Designing a minibinder for an RNase H type-1 domain-containing protein

The target is an RNase H type-1 domain-containing protein from Sphingomonadaceae, or possibly one domain of it.

Target sequence: MASRANLDHKRAMSRPRIKVFFDGGCRPNPGAIEAAAVIRGEAHVFADLGHGTNHDAEWTALVKALDLATSLGFRDIELIGDALPVVRQANAALKRGSALDRHEAAFLDLCRDAPPGRIRWIKREQNLAGIALARRHPR

Its site combines helix, strand and loop residues, with hydrophobic side chains among charged ones. A 68-residue minibinder, the first lead, meets it with helices 1 and 3.

Starting binder: MEETEEERLERLQEAALEAMRQAFKFYRETGDKEKAKEVFREVFLALGGSEEEVKKYWDLFVDDLYEN

The predicted pose of the binder on its target:
């Protein structure tokens, strides 16, 4: 019994992780929220997101990206974004297990069934979700 | 007509996004991680990416985790 359970545990821990890039913003700030995610090189632009600040938009992007990836059947998800305060806040909410604001509440609600495996910060130049939003505002 | 830093960044990001899309399509169809990496490199460079940036963008997306 114990050896079979250990073998099954080992195999489950080796499942691949899916990288999900997210980016959000609004211009003007505050204003209409824009958000996008990139999964496996495919860009997903989210619609009808209301109004808010850049902070609200980045959080909206994180929550929408996790929800999208989960809806596609992925479970070992790495969320990747360039808004360091939001990345730090989301990681803290996971560790704490309780919400301090409405964004954390929406995030933790999704996490009940499908917590991300990792939430990581990257430089803006490396966040490919950003180009999906930039294309909406050609020069 | 100098390229601004913002324009350079957008060009590199756009090249990387398309290269990744094609690399993942190749990988999904073939299962060949090493050739998918070559597809990424070839497309990235063809779209105006630089050799110096290939590793930087590839390391964002791929290690052996997707095979297991």
């Amino acid at each position: 019994m114990a050896s079979r359970a250990n073998l099954d545990h080992k195999r489950a821990m080796s499942r691949p992780r899916i990288k999900v890039f997210f980016d959000g913003g609004c211009r003007p700030n505050p204003g209409a929220i824009e958000a996008a995610a990139v999964i496996r090189g495919e860009a997903h632009v989210f619609a009808d997101l209301g109004h808010g600040t850049n902070h609200d938009a980045e959080w909206t992007a994180l929550v929408k990206a996790l929800d999208l990836a989960t809806s596609l059947g992925f479970r070992d998800i790495e969320l990747i974004g360039d808004a360091l305060p939001v990345v730090r806040q989301a990681n803290a909410a996971l560790k704490r297990g309780s919400a301090l604001d409405r964004h954390e509440a929406a995030f933790l609600d999704l996490c009940r069934d499908a917590p991300p495996g990792r939430i990581r910060w990257i430089k803006r130049e490396q966040n490919l979700a950003g180009i999906a939003l930039a294309r909406r505002h050609p020069r | 007509m100098e390229e601004t830093e913002e324009e350079r960044l957008e060009r590199l990001q756009e090249a990387a996004l398309e290269a990744m899309r094609q690399a993942f399509k190749f990988y999904r169809e073939t299962g060949d991680k090493e050739k998918a990496k070559e597809v990424f490199r070839e497309v990235f460079l063809a779209l105006g990416g630089s050799e110096e940036e290939v590793k930087k963008y590839w390391d964002l997306f791929v290690d052996d985790l997707y095979e297991n």

Every structure and binding outcome here comes from computation, and none from experiment.

Trial 1. Binder Y66, in the strand, only grazes target P16. What does Y66→A do? Prediction: Binding is expected to stay about the same, and the edit is not kept. A66 has no stable target contact, and the ring probably contributes little in this design.

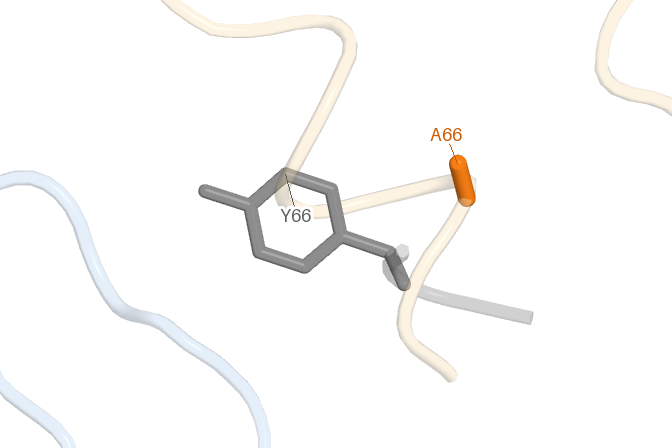
Y66→A, with the old binder overlaid on the new pose, the old side chain gray and the new orange; no target residue (otherwise blue) is near enough to draw. Each close-up shows one of several predicted models, with close polar atoms joined by dashes; the text goes by what most predictions agree on, which may be fewer bonds.

Trial 2. Binder F24 in helix 1 rests on target R40, and binder Y57 in helix 3 on target L128. How does F24→R/Y57→R fare? Prediction: The pair is predicted to impair binding greatly and is dropped. No reliable pose emerges. Positive charge may suit neither an arginine nor a leucine neighbour.

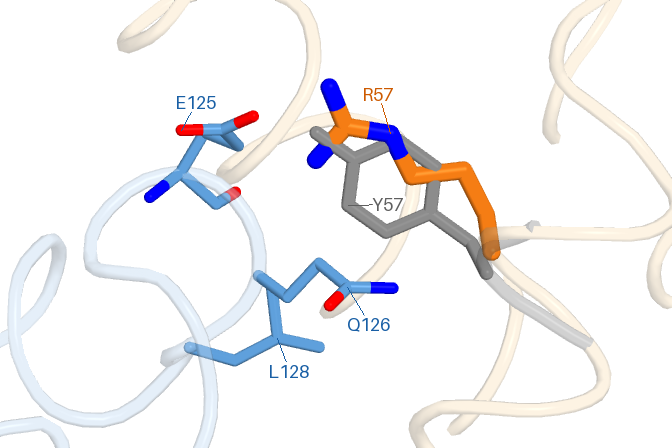
Y57→R, overlaid on the earlier pose, with target E125, Q126 and L128.

Trial 3. In helix 1, binder E10 touches target I131 and pairs with target R139, while binder L17 lies against target V38, G41 and L128. Binder L60 in helix 3 meets target Q126. What follows from E10→R/L17→M/L60→R? Prediction: These edits are predicted to impair binding, so the current lead stays. The pose becomes uncertain. Reversing a salt bridge's charge is one possible cause.

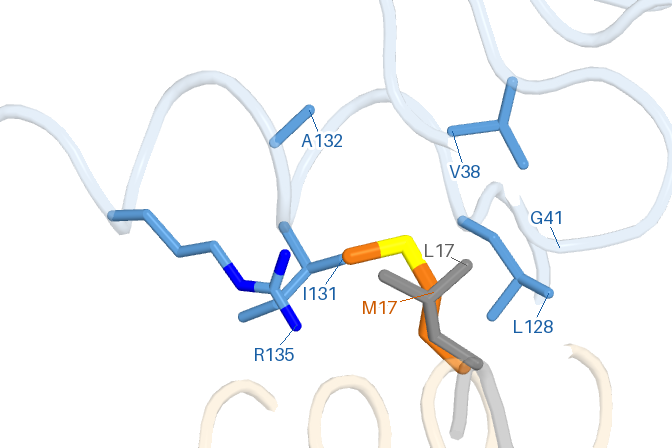
L17→M with target V38, G41, L128 and I131.

Trial 4. Binder Q13 in helix 1 hydrogen-bonds to the target backbone at R124 and E125 and, like binder Y57, touches target L128. The binder's terminal N68 brushes target S14, R15 and P16. What about Q13→H/Y57→V/N68→I? Prediction: The set is predicted to impair binding and is discarded. Its placement is unreliable, perhaps because hydrogen bonds or packing are disturbed.

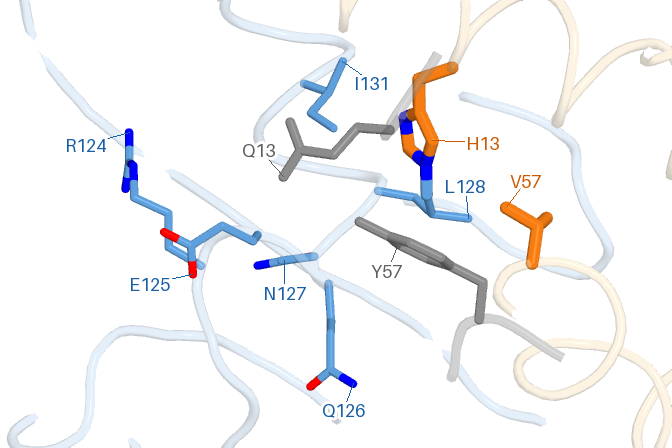
Q13→H/Y57→V with target R124 through L128 and I131.

Trial 5. Binder L9 in helix 1 leans on target E125. Does L9→H matter? Prediction: Modelled binding hardly changes, and leucine stays. H9 keeps the contact, suggesting some tolerance here, and binder E14 gains a salt bridge to target R135.

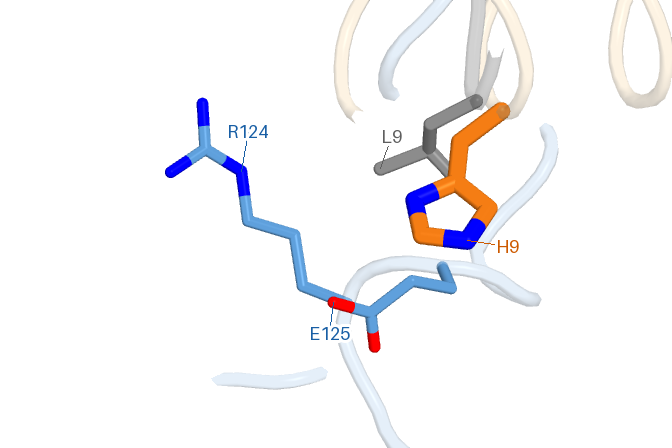
L9→H with target R124 and E125.

Trial 6. Binder E6 in helix 1 has no lasting contact, while L60 meets target Q126 and Y66 grazes target P16. What comes of E6→M/L60→M/Y66→L? Prediction: The combination is predicted to impair binding severely and is dropped. Without a dependable pose, contacts cannot explain why.

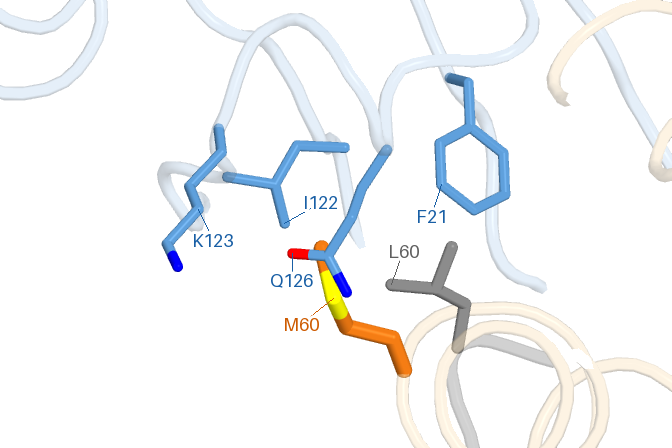
L60→M, overlaid on the earlier pose, with target F21, I122, K123 and Q126.

Trial 7. Along helix 1, binder E14 touches target I131, and binder M20 touches target G41. How does E14→Y/M20→S compare? Prediction: Computed binding is about level, so neither edit is kept. Y14 lies against target R135, while S20 only skims target G41 and L128. New packing may offset what is lost.

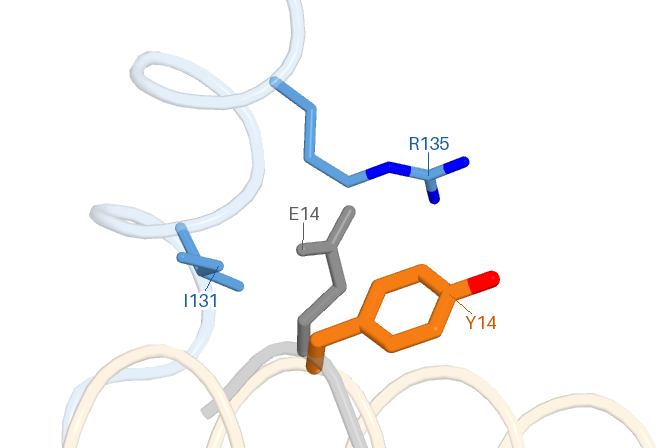
E14→Y with target I131 and R135.

Trial 8. Binder F61 in helix 3 sits against target F21 and L128. Binder E7 in helix 1 brushes target R139, and the binder's strand residue L65 has no stable partner. What does E7→M/F61→L/L65→I do? Prediction: Little change in binding is expected, and the current lead stands. None of the new residues holds a contact. Gains elsewhere may compensate: binder E14, L60 and D63 now engage target R135, F21 and K19, respectively.

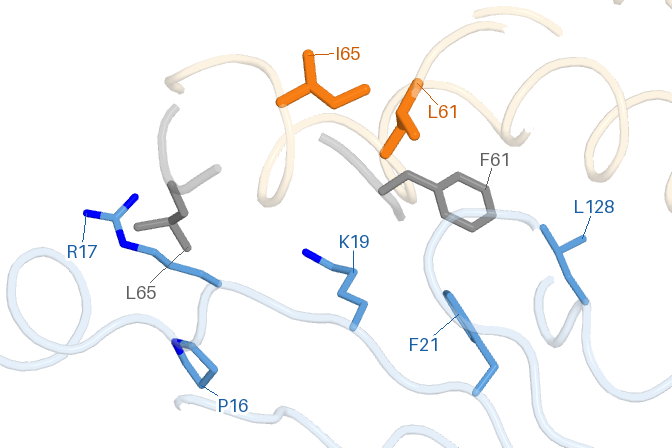
F61→L/L65→I with target P16, R17, K19, F21 and L128.

Trial 9. Binder R21 in helix 1 contacts target G41 and E42, and binder F61 contacts target F21 and L128. What happens with R21→K/F61→Y? Prediction: The pair is predicted to improve binding and gives the current lead. Both residues keep their partners, and Y61 adds packing and a backbone hydrogen bond at target Q126. Binder Q13 shifts from target L128 to I131, where binder E10 loses its packing. Tyrosine's hydroxyl plausibly anchors the ring, though that edit is not tested alone.

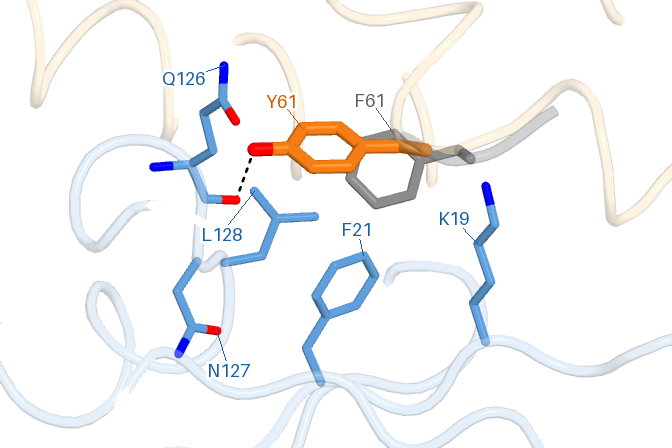
F61→Y with target K19, F21, Q126, N127 and L128.

Trial 10. Binder V62, in the loop after helix 3, has no persistent target contact. What is the effect of V62→E? Prediction: It is predicted to impair binding and is set aside. E62 also lacks a partner. Despite gains elsewhere, including a salt bridge from binder D63 to target K19, binder L17, M20 and K21 lose packing at target R40 or G41. The effect appears indirect.

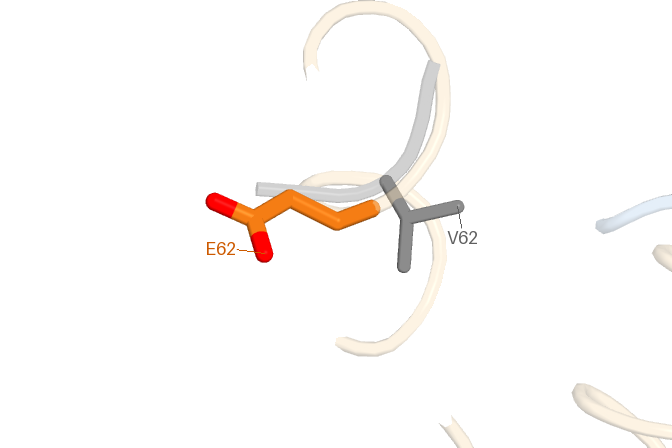
V62→E, with no target residue near enough to draw.

Trial 11. The ring of binder F24 lies against target R40. How does F24→L fare? Prediction: This edit alone is predicted to impair binding greatly, so phenylalanine stays. No trustworthy pose remains. A flat aromatic face probably suits arginine in a way that branched leucine cannot match.

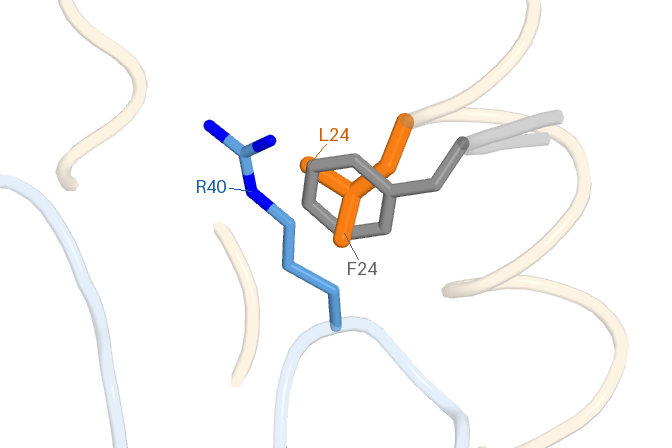
F24→L with target R40.

Trial 12. Binder Q13 touches target E125 and I131 and hydrogen-bonds to the former's backbone. Binder A16 in helix 1 and V62 lack stable contacts. What follows from Q13→L/A16→F/V62→E? Prediction: Together they are predicted to impair binding sharply and are discarded. The pose is unresolved. Crowding by F16 or loss of the hydrogen bond could contribute.

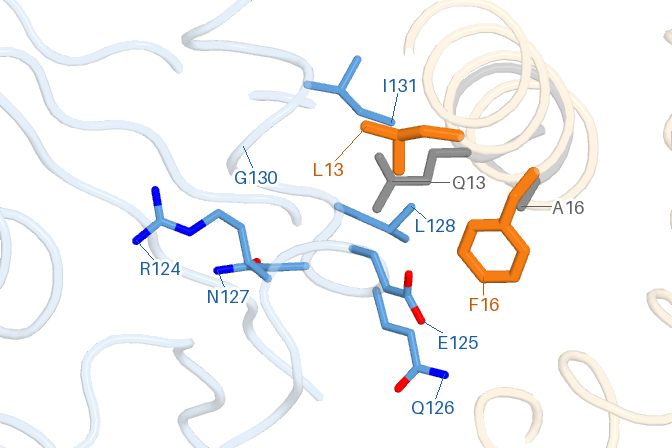
Q13→L/A16→F, overlaid on the earlier pose, with target R124 through L128, G130 and I131.

Trial 13. Binder Q13 still meets target E125 and I131. Binder L65 grazes target R17 and R40, and binder N68 grazes target R17. What about Q13→M/L65→E/N68→D? Prediction: This set is predicted to improve binding, and the variant becomes the current lead. M13 gives up the hydrogen bond but spreads across target E125, Q126, N127 and I131. Flexible methionine may fit this loop well. Neither new acid holds a contact, although attraction to nearby target arginines could also help.

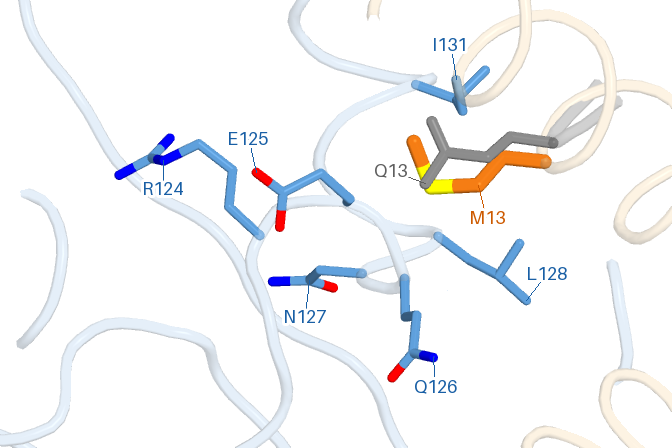
Q13→M with target R124 through L128 and I131.

Trial 14. Binder E10 skims target I131 and A134. Binder L60 touches target Q126, and its backbone hydrogen-bonds to target K19. What does E10→K/L60→F do? Prediction: The edits are predicted to impair binding and are not kept. K10 grazes target I131 and F60 still meets target Q126, but the binder backbone at 59 and 60 loses its bonds to target K19. The larger ring may displace the helix end.

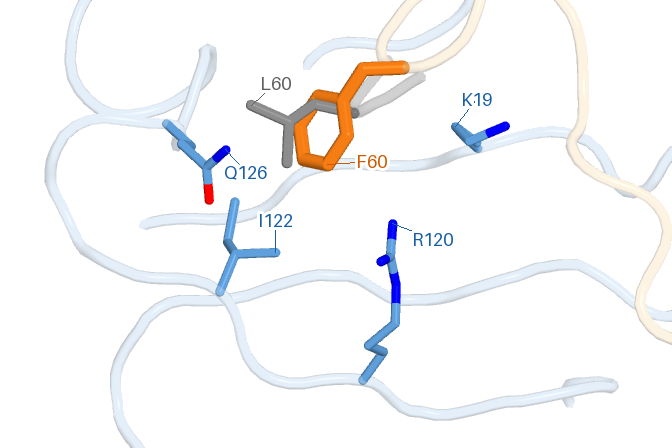
L60→F with target K19, R120, I122 and Q126.

Trial 15. Binder loop residue D63 contacts target P16, R17 and I18, hydrogen-bonds to the target K19 backbone and forms a salt bridge with target R40. Binder strand residue D64 pairs backbones with target R17 and charges with target K19, close to the like-charged target E78. How does D63→Y/D64→E compare? Prediction: It is predicted to impair binding severely and is dropped. Y63 merely brushes target K19, and E64 target P16. Losing the polar network is the likely cause.

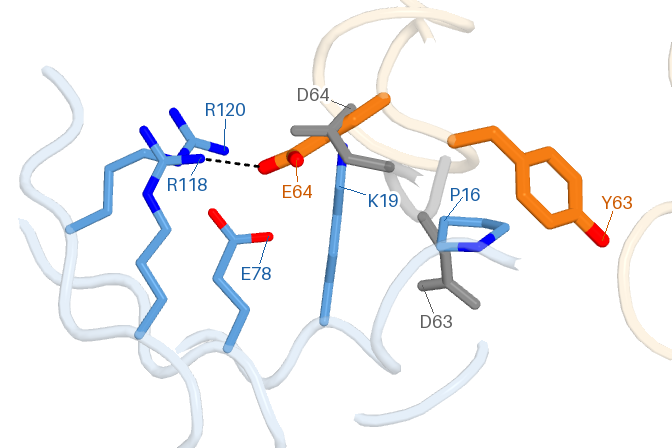
D63→Y/D64→E, with the old binder overlaid on the new pose, near target P16, K19, E78, R118 and R120.

Trial 16. In the current lead, the backbone of binder V62 hydrogen-bonds to target K19. What does V62→E do here? Prediction: The edit is predicted to improve binding and joins the current lead. The backbone bond persists, binder E65 gains a hydrogen bond to target S14, and binder M20 leaves target R40, G41 and L128. Unlike in trial 10, the loop is already engaged, which may let its added negative charge complement this basic surface.

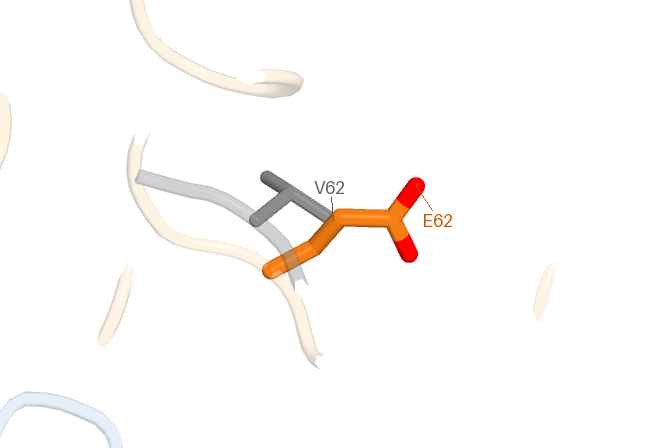
V62→E, with no target residue within drawing distance.

Trial 17. Binder D63 touches target P16 and forms a salt bridge with target R40. What comes of D63→L? Prediction: Leucine is predicted to impair binding greatly, so aspartate stays. L63 finds no stable partner. Backbone bonds from binder D59 and L60 to target K19 disappear, as does that from binder D64 to target R17. The aspartate probably holds the whole segment in place.

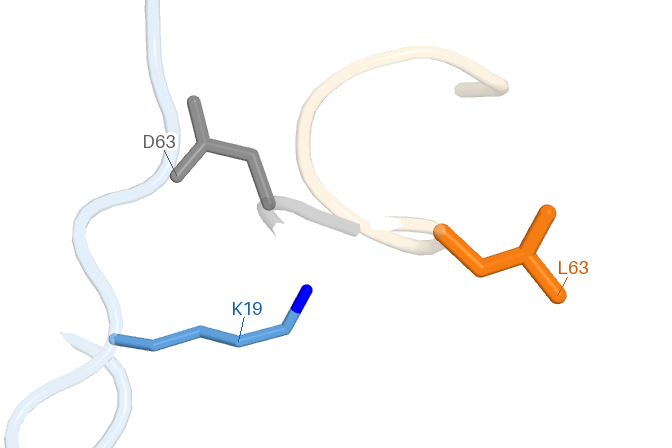
D63→L, with the old binder overlaid on the new pose, near target K19.

Trial 18. Binder E10 grazes target I131 and A134, while binder D64 bonds to target R17 and K19. How does E10→S/D64→E fare? Prediction: The pair is predicted to impair binding and is discarded. S10 brushes target I131. E64 keeps the backbone bond and stays near target E78, but its salt bridge moves from target K19 to R118. The longer acid may overshoot the lysine, though S10 could share the blame.

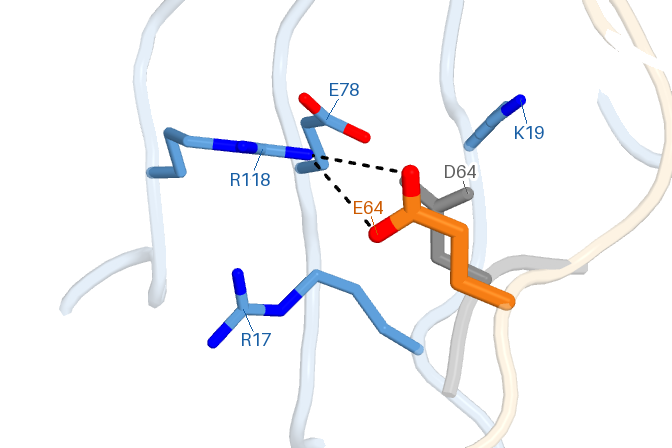
D64→E with target R17, K19, E78 and R118.

Trial 19. Binder M13 lies along target E125, Q126, N127 and I131, and binder F24 rests on target R40. What happens with M13→R/F24→R? Prediction: The arginines are predicted to impair binding sharply and are dropped. No reliable pose is found. Losing the ring might suffice, as trial 11 suggests, so the effect of R13 remains unclear.

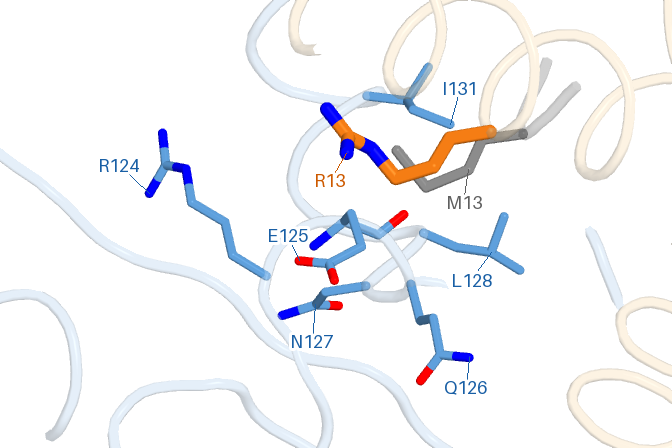
M13→R with target R124 through L128 and I131.

The best design is the lead from trial 16, carrying Q13→M/R21→K/F61→Y/V62→E/L65→E/N68→D. It is predicted to bind far better than the start, with a confidently modelled interface.

Final binder: MEETEEERLERLMEAALEAMKQAFKFYRETGDKEKAKEVFREVFLALGGSEEEVKKYWDLYEDDEYED

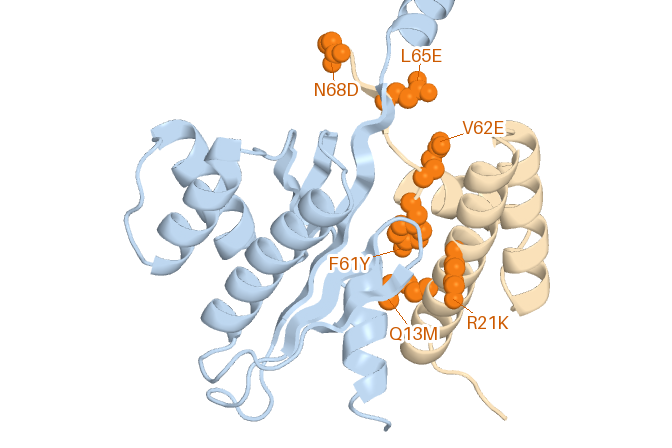
The final complex, with the target pale blue, the binder pale orange and side chains that differ from the start as orange spheres.

The predictions favor hydrophobic packing alongside an acidic segment. In binder helix 1, M13 and L17 cover the target surface around V38, L128 and I131, while position 24 appears to need an aromatic ring against target R40. In helix 3, binder Y61 combines packing against target F21 and L128 with a hydrogen bond to the target Q126 backbone. Support for M13 and Y61 comes only from combined edits.

In the acidic segment, the binder backbone at 59, 60 and 62 holds target K19, and at 64 and 66 pairs with target R17 and R15. The predictions favor aspartate at binder 63 for target R40 and, less certainly, at binder 64 for target K19. Glutamate at binder 62 is favored only in the design where that loop is already engaged. They argue against replacing binder F24 with leucine or D63 with a hydrophobic residue and, more tentatively, against altering binder L60 or adding arginines to the packing face.